Interviewer: The target is an HNH domain-containing protein from Candidatus Edwardsbacteria, possibly a single domain of it: MFFSEQTLKKAWARAEGKCESTKVVDGRKVPCSRGLHWDKHGMLHEPEGWLARHRVQLANGIIDIAANCEVVCRECHRQATLETG

The starting binder is a nanobody, numbered sequentially along its chain: QVQLQESGGGLVQPGGSLRLSCAASGSISNNYNIGWYRQAPGKQREPVAISMYFMSSHYAEPVKGRFTISRDNAQNKVYLQMNSLKPEDTAVYYCWLMILRTGKESWGQGTQVTVSS

Here is the predicted structure of the unmutated complex.
């Protein structure tokens, strides 16, 4: 299961077209804020492509609310995959 | 793991048509983007047409009006109808799929499309 369109639109409005993740610069967490395009959802090989990441992930379901939906760019998604992997 | 199987490539004259097919199998969620990228010799792989889960399909500008992507969710298949083909469309065409829940993607092995007199 995946986020509903309503949840995605709410999360996108909160994100204001920018990546919501953080990155580490000189030992400090700073906002990424990379510019994204709504119409490039799930197109991570493209400039301004993005993914809706689950903050809490269920094995057989979804917490389908905007608070659980993080708008992230390709680089922040790649970094999180490397760190959790 | 998702596996993608392509078919329908070949040699065609300018102005001709081809229909590419891609079947997805394996561990697939219901929510995925699926479509086609292409790579011409000496160029970077680029998107051609992507069937999106809930948005309108995405088409690269050079193919708008000539290519049509369609999707059979019941069989996890995607088709690319390619009309009015030009020599510039010559490339290896790759089926691509991304599971939206995880961001994991899969690529096909590619099928050659050659548009030449």

Where does it sit?

Designer: Mostly on loops, around the target's N-terminus and its stretch from Trp38 to Glu46. All structures and binding effects here are computed predictions, not laboratory measurements.

Interviewer: In the binder's CDR2, Met55 rests against target Trp38 and His41. What is the effect of Met55 to Asp?

Designer: Predicted binding suffers badly, and no reliable pose emerges. A carboxylate is probably costly to bury against those rings. Met55 stays.

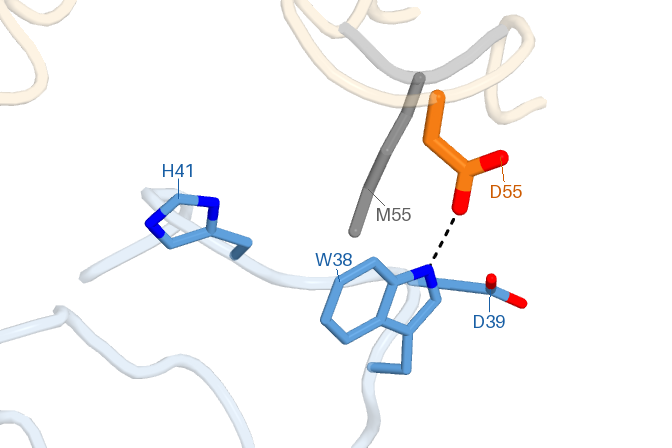
Met55 to Asp, with the old side chain gray, the new one orange, and target Trp38, Asp39 and His41 blue. Throughout, dashed lines are the polar contacts of just the one model drawn; some don't hold up in repeat predictions, and the text doesn't count them.

Interviewer: Asn33, in CDR1, hydrogen-bonds to the target's His41 backbone. Should Asn33 to Arg go into affinity maturation?

Designer: No; it is predicted to undermine binding severely. The pose becomes uncertain, perhaps because arginine is too long for that close backbone contact.

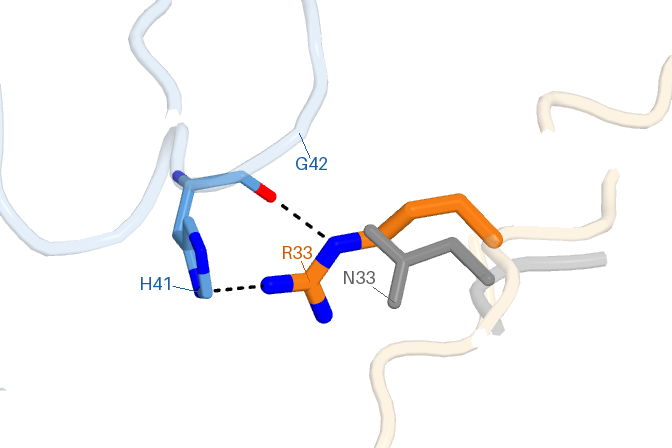
Asn33 to Arg, beside target His41 and Gly42.

Interviewer: His58, in CDR2, lies against target Met43. How would binding shift with His58 to Lys?

Designer: It is expected to strengthen, making this candidate the running best. Lysine only grazes target Asp39, while binder Asn33 gains a hydrogen bond to the target's Gly42 backbone and binder Pro47 leaves target Glu46. A positive charge may suit this acidic neighbourhood.

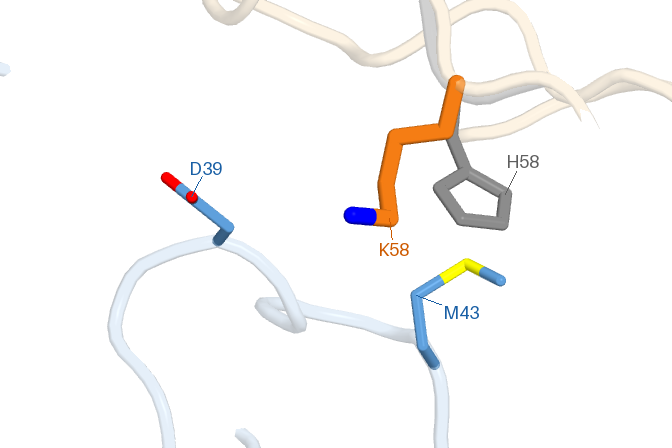
His58 to Lys, with target Asp39 and Met43.

Interviewer: Arg101, in CDR3, hydrogen-bonds to the target's backbone at Met1 and Leu58 and leans on its His54. Would Arg101 to Ala cost grip?

Designer: No, the modelled grip tightens, and alanine is kept. It merely brushes target Met1, Phe2 and His54, but binder Tyr53 now bonds to the target's Phe3 backbone and meets its Leu8. Removing the long arginine may let CDR2 settle closer.

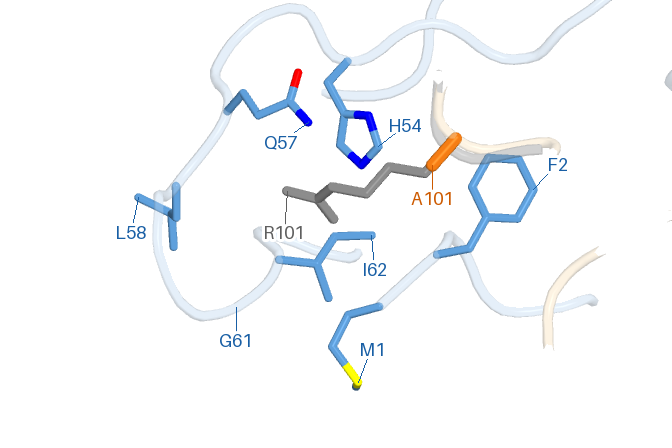
Arg101 to Ala, near target Met1, Phe2, His54 and Leu58.

Interviewer: Asn31, in CDR1, touches target Phe2. Which way does affinity move with Asn31 to Ser?

Designer: Upward, in the prediction, so serine joins the running best. It still touches Phe2, though the binder loses Asn33's bond to target Gly42 and Met55's contact with target His41. The contacts don't explain the gain.

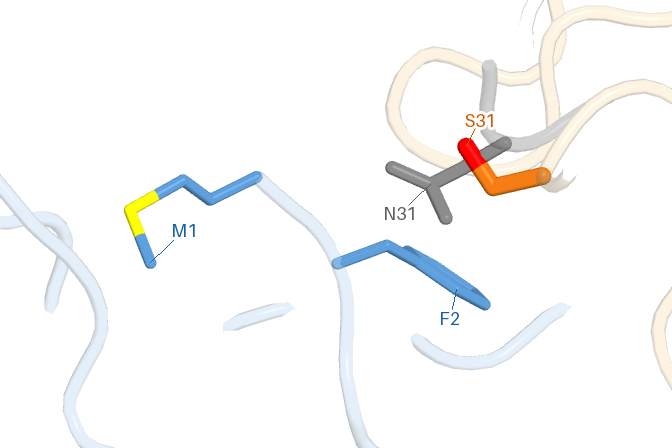
Asn31 to Ser, beside target Met1 and Phe2.

Interviewer: Gly103, in CDR3, skims target Leu51 and His77. How would you characterise Gly103 to Lys?

Designer: Computed binding suffers greatly, with no dependable placement. There may be no room for lysine, or the loop may need glycine's flexibility.

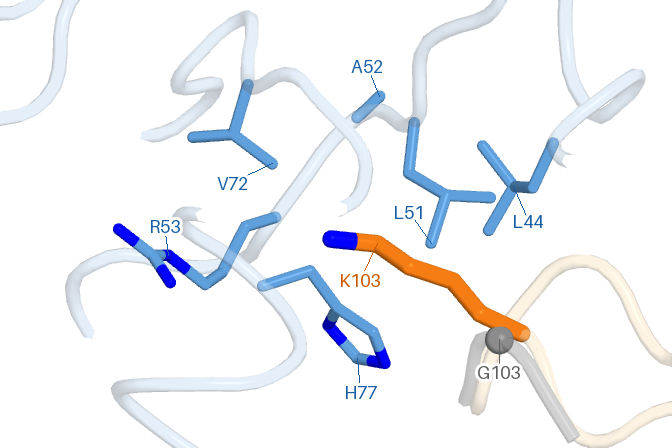
Gly103 to Lys, laid onto the earlier design's pose, near target Leu44, Leu51 and His77.

Interviewer: Binder Asn33 still bonds to the target's His41 backbone. Is Asn33 to Glu worth carrying forward?

Designer: No; it seems to undermine predicted binding heavily, and the pose is unresolved. Glutamate is longer, charged and unable to donate a hydrogen bond. Taken with arginine, that suggests a compact, neutral side chain belongs here.

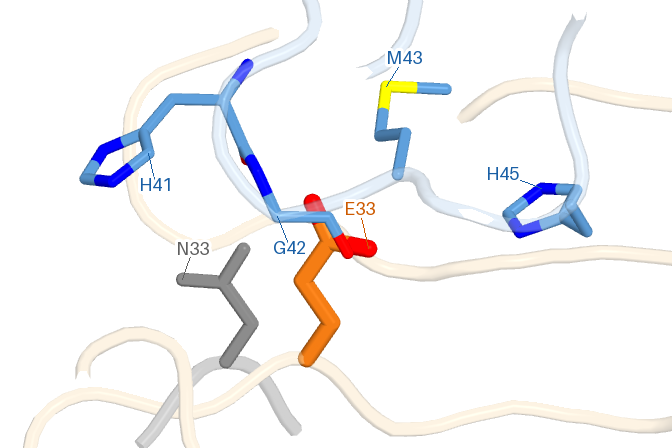
Asn33 to Glu, with target His41, Gly42, Met43 and His45.

Interviewer: Leu100, in CDR3, nestles against target Phe2 and His41. How would binding respond to Leu100 to Ile?

Designer: It is expected to weaken sharply, with no convincing pose. Isoleucine is the same size but branches nearer the backbone, so shape probably matters here.

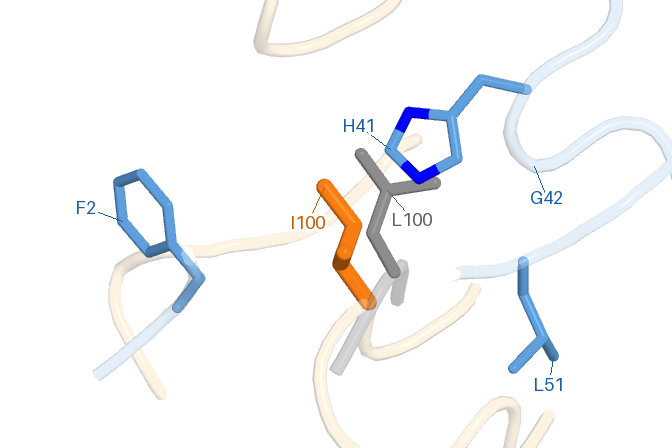
Leu100 to Ile, among target Phe2, His41, Gly42 and Leu51.

Interviewer: Phe54, in CDR2, contacts target Glu5, Leu8 and Trp38. Would a Phe54 to Trp candidate lose grip?

Designer: Yes, its predicted grip loosens. Tryptophan keeps those contacts and adds a hydrogen bond to target His41, but binder Lys58 loses a salt bridge that it makes with target Glu46 in the running best. The larger ring may nudge the loop aside.

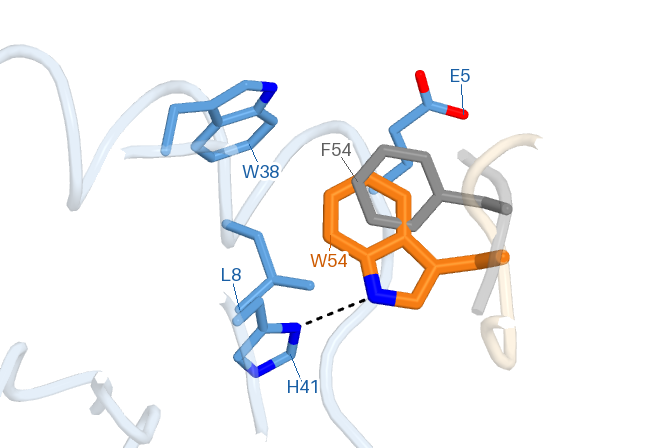
Phe54 to Trp, with target Glu5, Leu8, Trp38 and His41.

Interviewer: Back at binder Leu100, against target Phe2 and His41, where does affinity go with Leu100 to Phe?

Designer: Steeply downward, as modelled, and the binder cannot be placed reliably. As with isoleucine, being hydrophobic seems insufficient without leucine's shape.

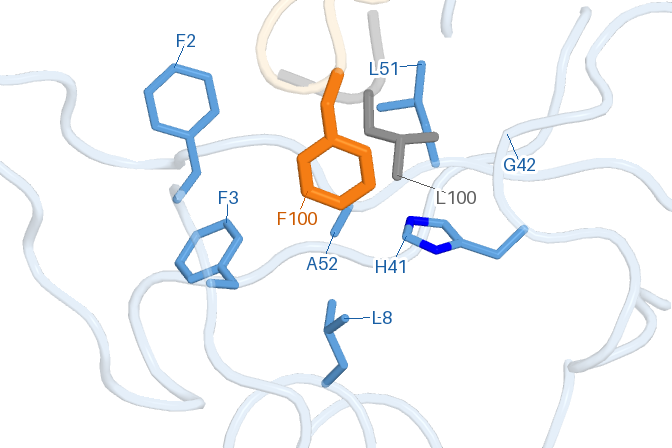
Leu100 to Phe, among target Phe2, Phe3, Leu8, His41 and Leu51.

Interviewer: Tyr53, in CDR2, lies against target Phe2 and Leu8 and bonds to the Phe3 backbone. What does Tyr53 to Trp do?

Designer: Predicted binding suffers. Tryptophan retains only Phe2, while binder Met55 picks up target Asp39. Losing tyrosine's hydroxyl plausibly costs the backbone bond.

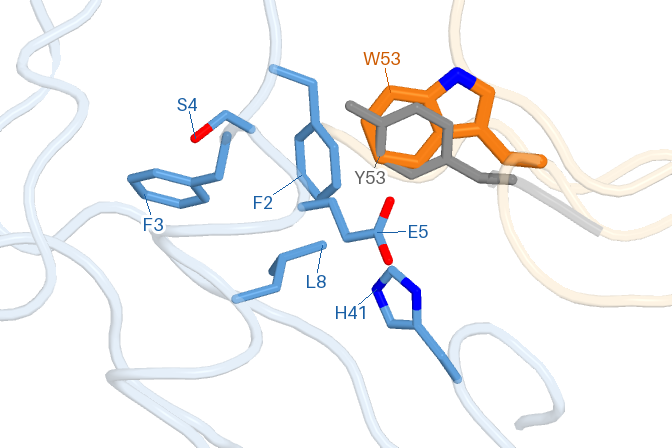
Tyr53 to Trp, near target Phe2, Phe3 and Leu8.

Interviewer: Binder Phe54 still covers target Glu5, Leu8 and Trp38. Does Phe54 to Thr belong in affinity maturation?

Designer: No; computed binding is far poorer. Threonine makes no lasting contact, binder Ser31 leaves target Phe2, and binder Tyr53 trades target Phe3 and Leu8 for a bond to His41. Binder Asn33 and Pro47 regain target Gly42 and Glu46, respectively. The phenyl ring probably anchors the surrounding arrangement.

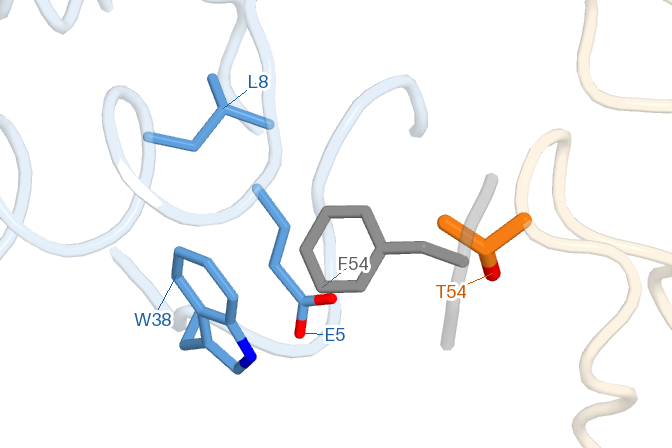
Phe54 to Thr, with target Glu5, Leu8 and Trp38.

Interviewer: Binder Ser31 touches target Phe2. How would binding shift with Ser31 to Lys?

Designer: It would likely weaken, by the prediction. Lysine keeps Phe2, and binder Asn33 and Phe54 gain target Gly42 and His41, respectively. However, binder Tyr53 loses target Phe2, Phe3 and Leu8, which probably outweighs those gains.

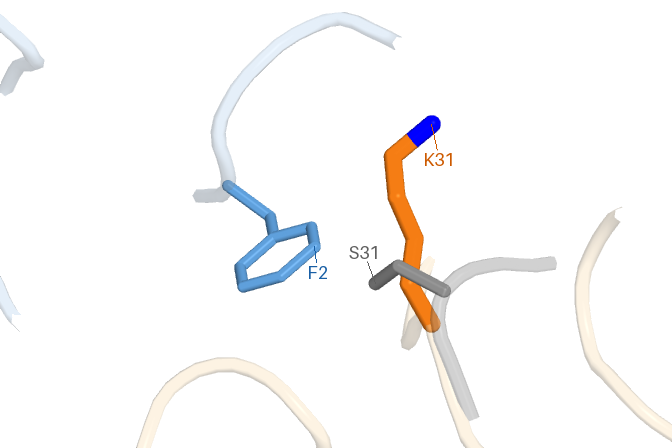
Ser31 to Lys, beside target Phe2.

Interviewer: Met98, in CDR3, sits against target Gly42 and Leu44. Would Met98 to Ile loosen the grip?

Designer: No, the computed grip tightens, and this becomes the running best. Isoleucine holds the same partners, although binder Met52 leaves target Met43. A stiffer, branched side chain may fill the spot while giving up less freedom of motion.

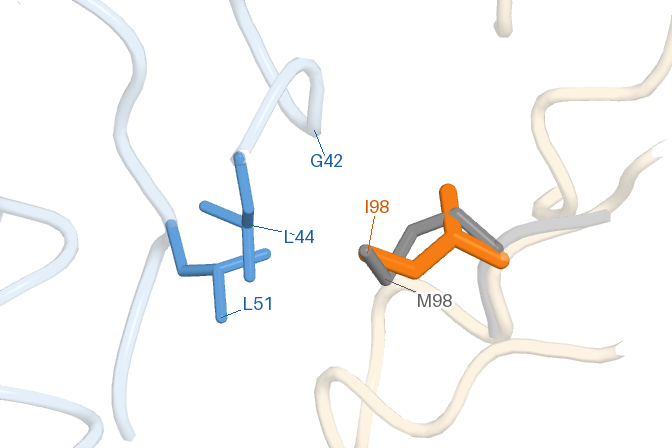
Met98 to Ile, with target Gly42, Leu44 and Leu51.

Interviewer: With binder Ser31 still on target Phe2, which direction does affinity take with Ser31 to Asp?

Designer: Downward, as predicted. Aspartate also touches Phe2, so the contacts offer no explanation. Charge beside that nonpolar ring may be unwelcome.

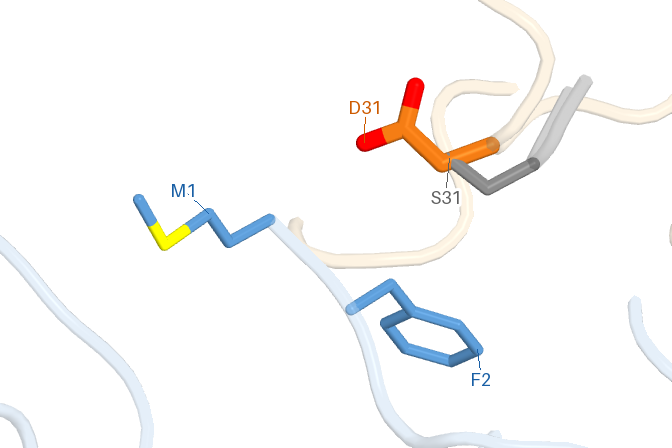
Ser31 to Asp, near target Met1 and Phe2.

Interviewer: Binder Tyr53 engages target Phe2, Phe3 and Leu8. How would you describe Tyr53 to Asn?

Designer: Modelled binding suffers. Asparagine has no persistent contact, though binder Met55 gains target Asp39. Alongside tryptophan, this suggests the position needs tyrosine's combination of ring, reach and hydroxyl.

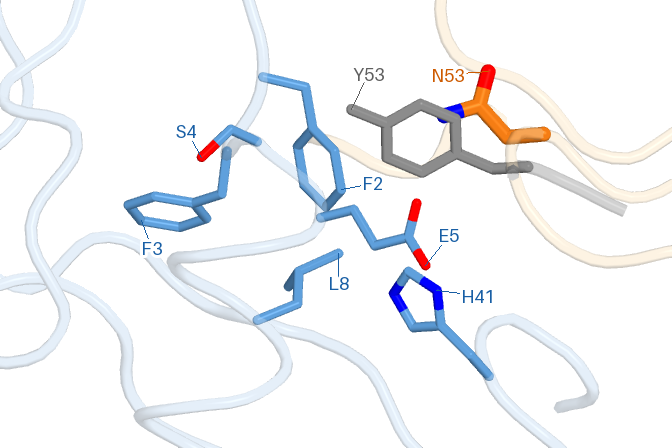
Tyr53 to Asn, near target Phe2, Phe3 and Leu8.

Interviewer: Should Ser31 to Gly be adopted, where the binder's serine meets target Phe2?

Designer: No; it appears to reduce predicted binding. Glycine loses that contact, and binder Tyr53 lets go of target Phe2, Phe3 and Leu8. Binder Phe54 gains target Phe2, and both it and binder Met55 reach target His41. Serine may help hold Phe2 where the tyrosine can use it.

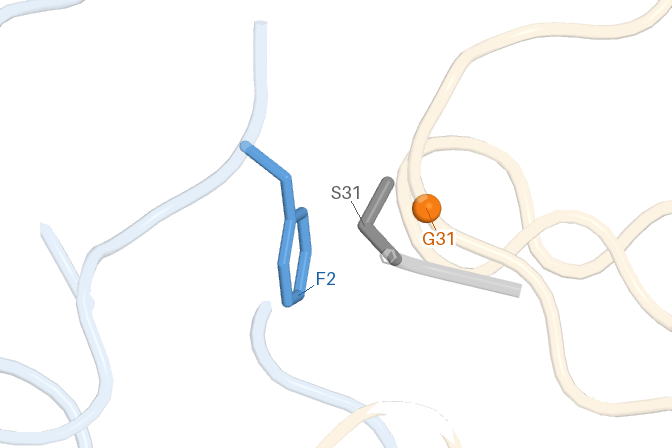
Ser31 to Gly, beside target Phe2.

Interviewer: At that same contact with target Phe2, how would binding change with Ser31 to His?

Designer: It is expected to weaken, so serine stays. Histidine still touches Phe2, leaving the cause unclear, though a preference for a small, uncharged side chain fits every residue seen here.

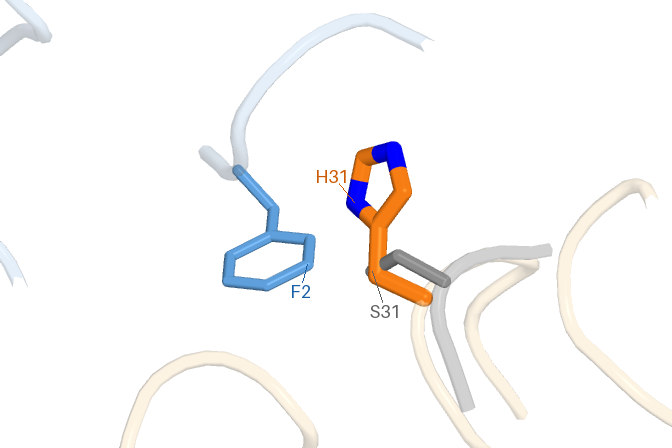
Ser31 to His, beside target Phe2.

Interviewer: Which candidate is best overall?

Designer: The one with the replacements Asn31 to Ser, His58 to Lys, Met98 to Ile and Arg101 to Ala. Its interface is confidently modelled, and its predicted binding is far better than the starting design's: QVQLQESGGGLVQPGGSLRLSCAASGSISNSYNIGWYRQAPGKQREPVAISMYFMSSKYAEPVKGRFTISRDNAQNKVYLQMNSLKPEDTAVYYCWLIILATGKESWGQGTQVTVSS

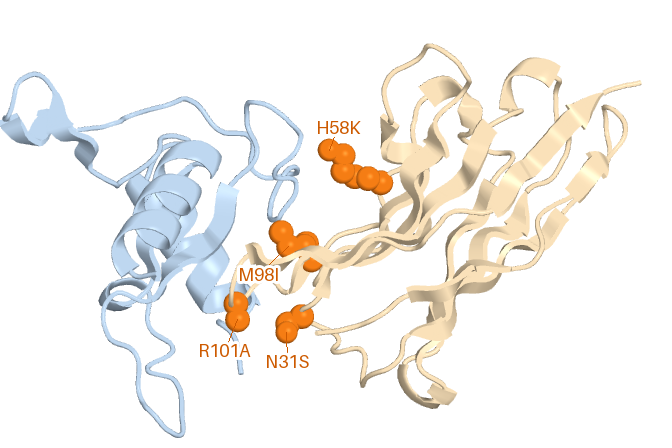
The final complex, with the target pale blue, the binder pale orange and the side chains that differ from the start as orange spheres.

Interviewer: What does this target want from a binder?

Designer: The predictions favor closely fitted hydrophobic contacts, supported by hydrogen bonds to the target's backbone. In CDR2, that means Tyr53 on target Phe2, Phe3 and Leu8, Phe54 on target Glu5, Leu8 and Trp38, and nonpolar Met55 on that same tryptophan. Lysine is preferred to histidine at binder position 58, near the target's acidic residues.

In CDR3, they favor Ile98 against target Gly42 and Leu44, Leu100 against target Phe2 and His41, and small residues at binder positions 101 and 103. CDR1 does best with Ser31 on target Phe2 and Asn33 bonding to the target's His41 backbone. Binder Ile50 and Trp96 also meet target Met43, and binder Glu105 and Trp107 meet target His45, though no replacement probes them.

The predictions argue against charge at binder positions 31, 33, 55 and 103, against reshaping Leu100, and against enlarging or removing the rings of Tyr53 and Phe54.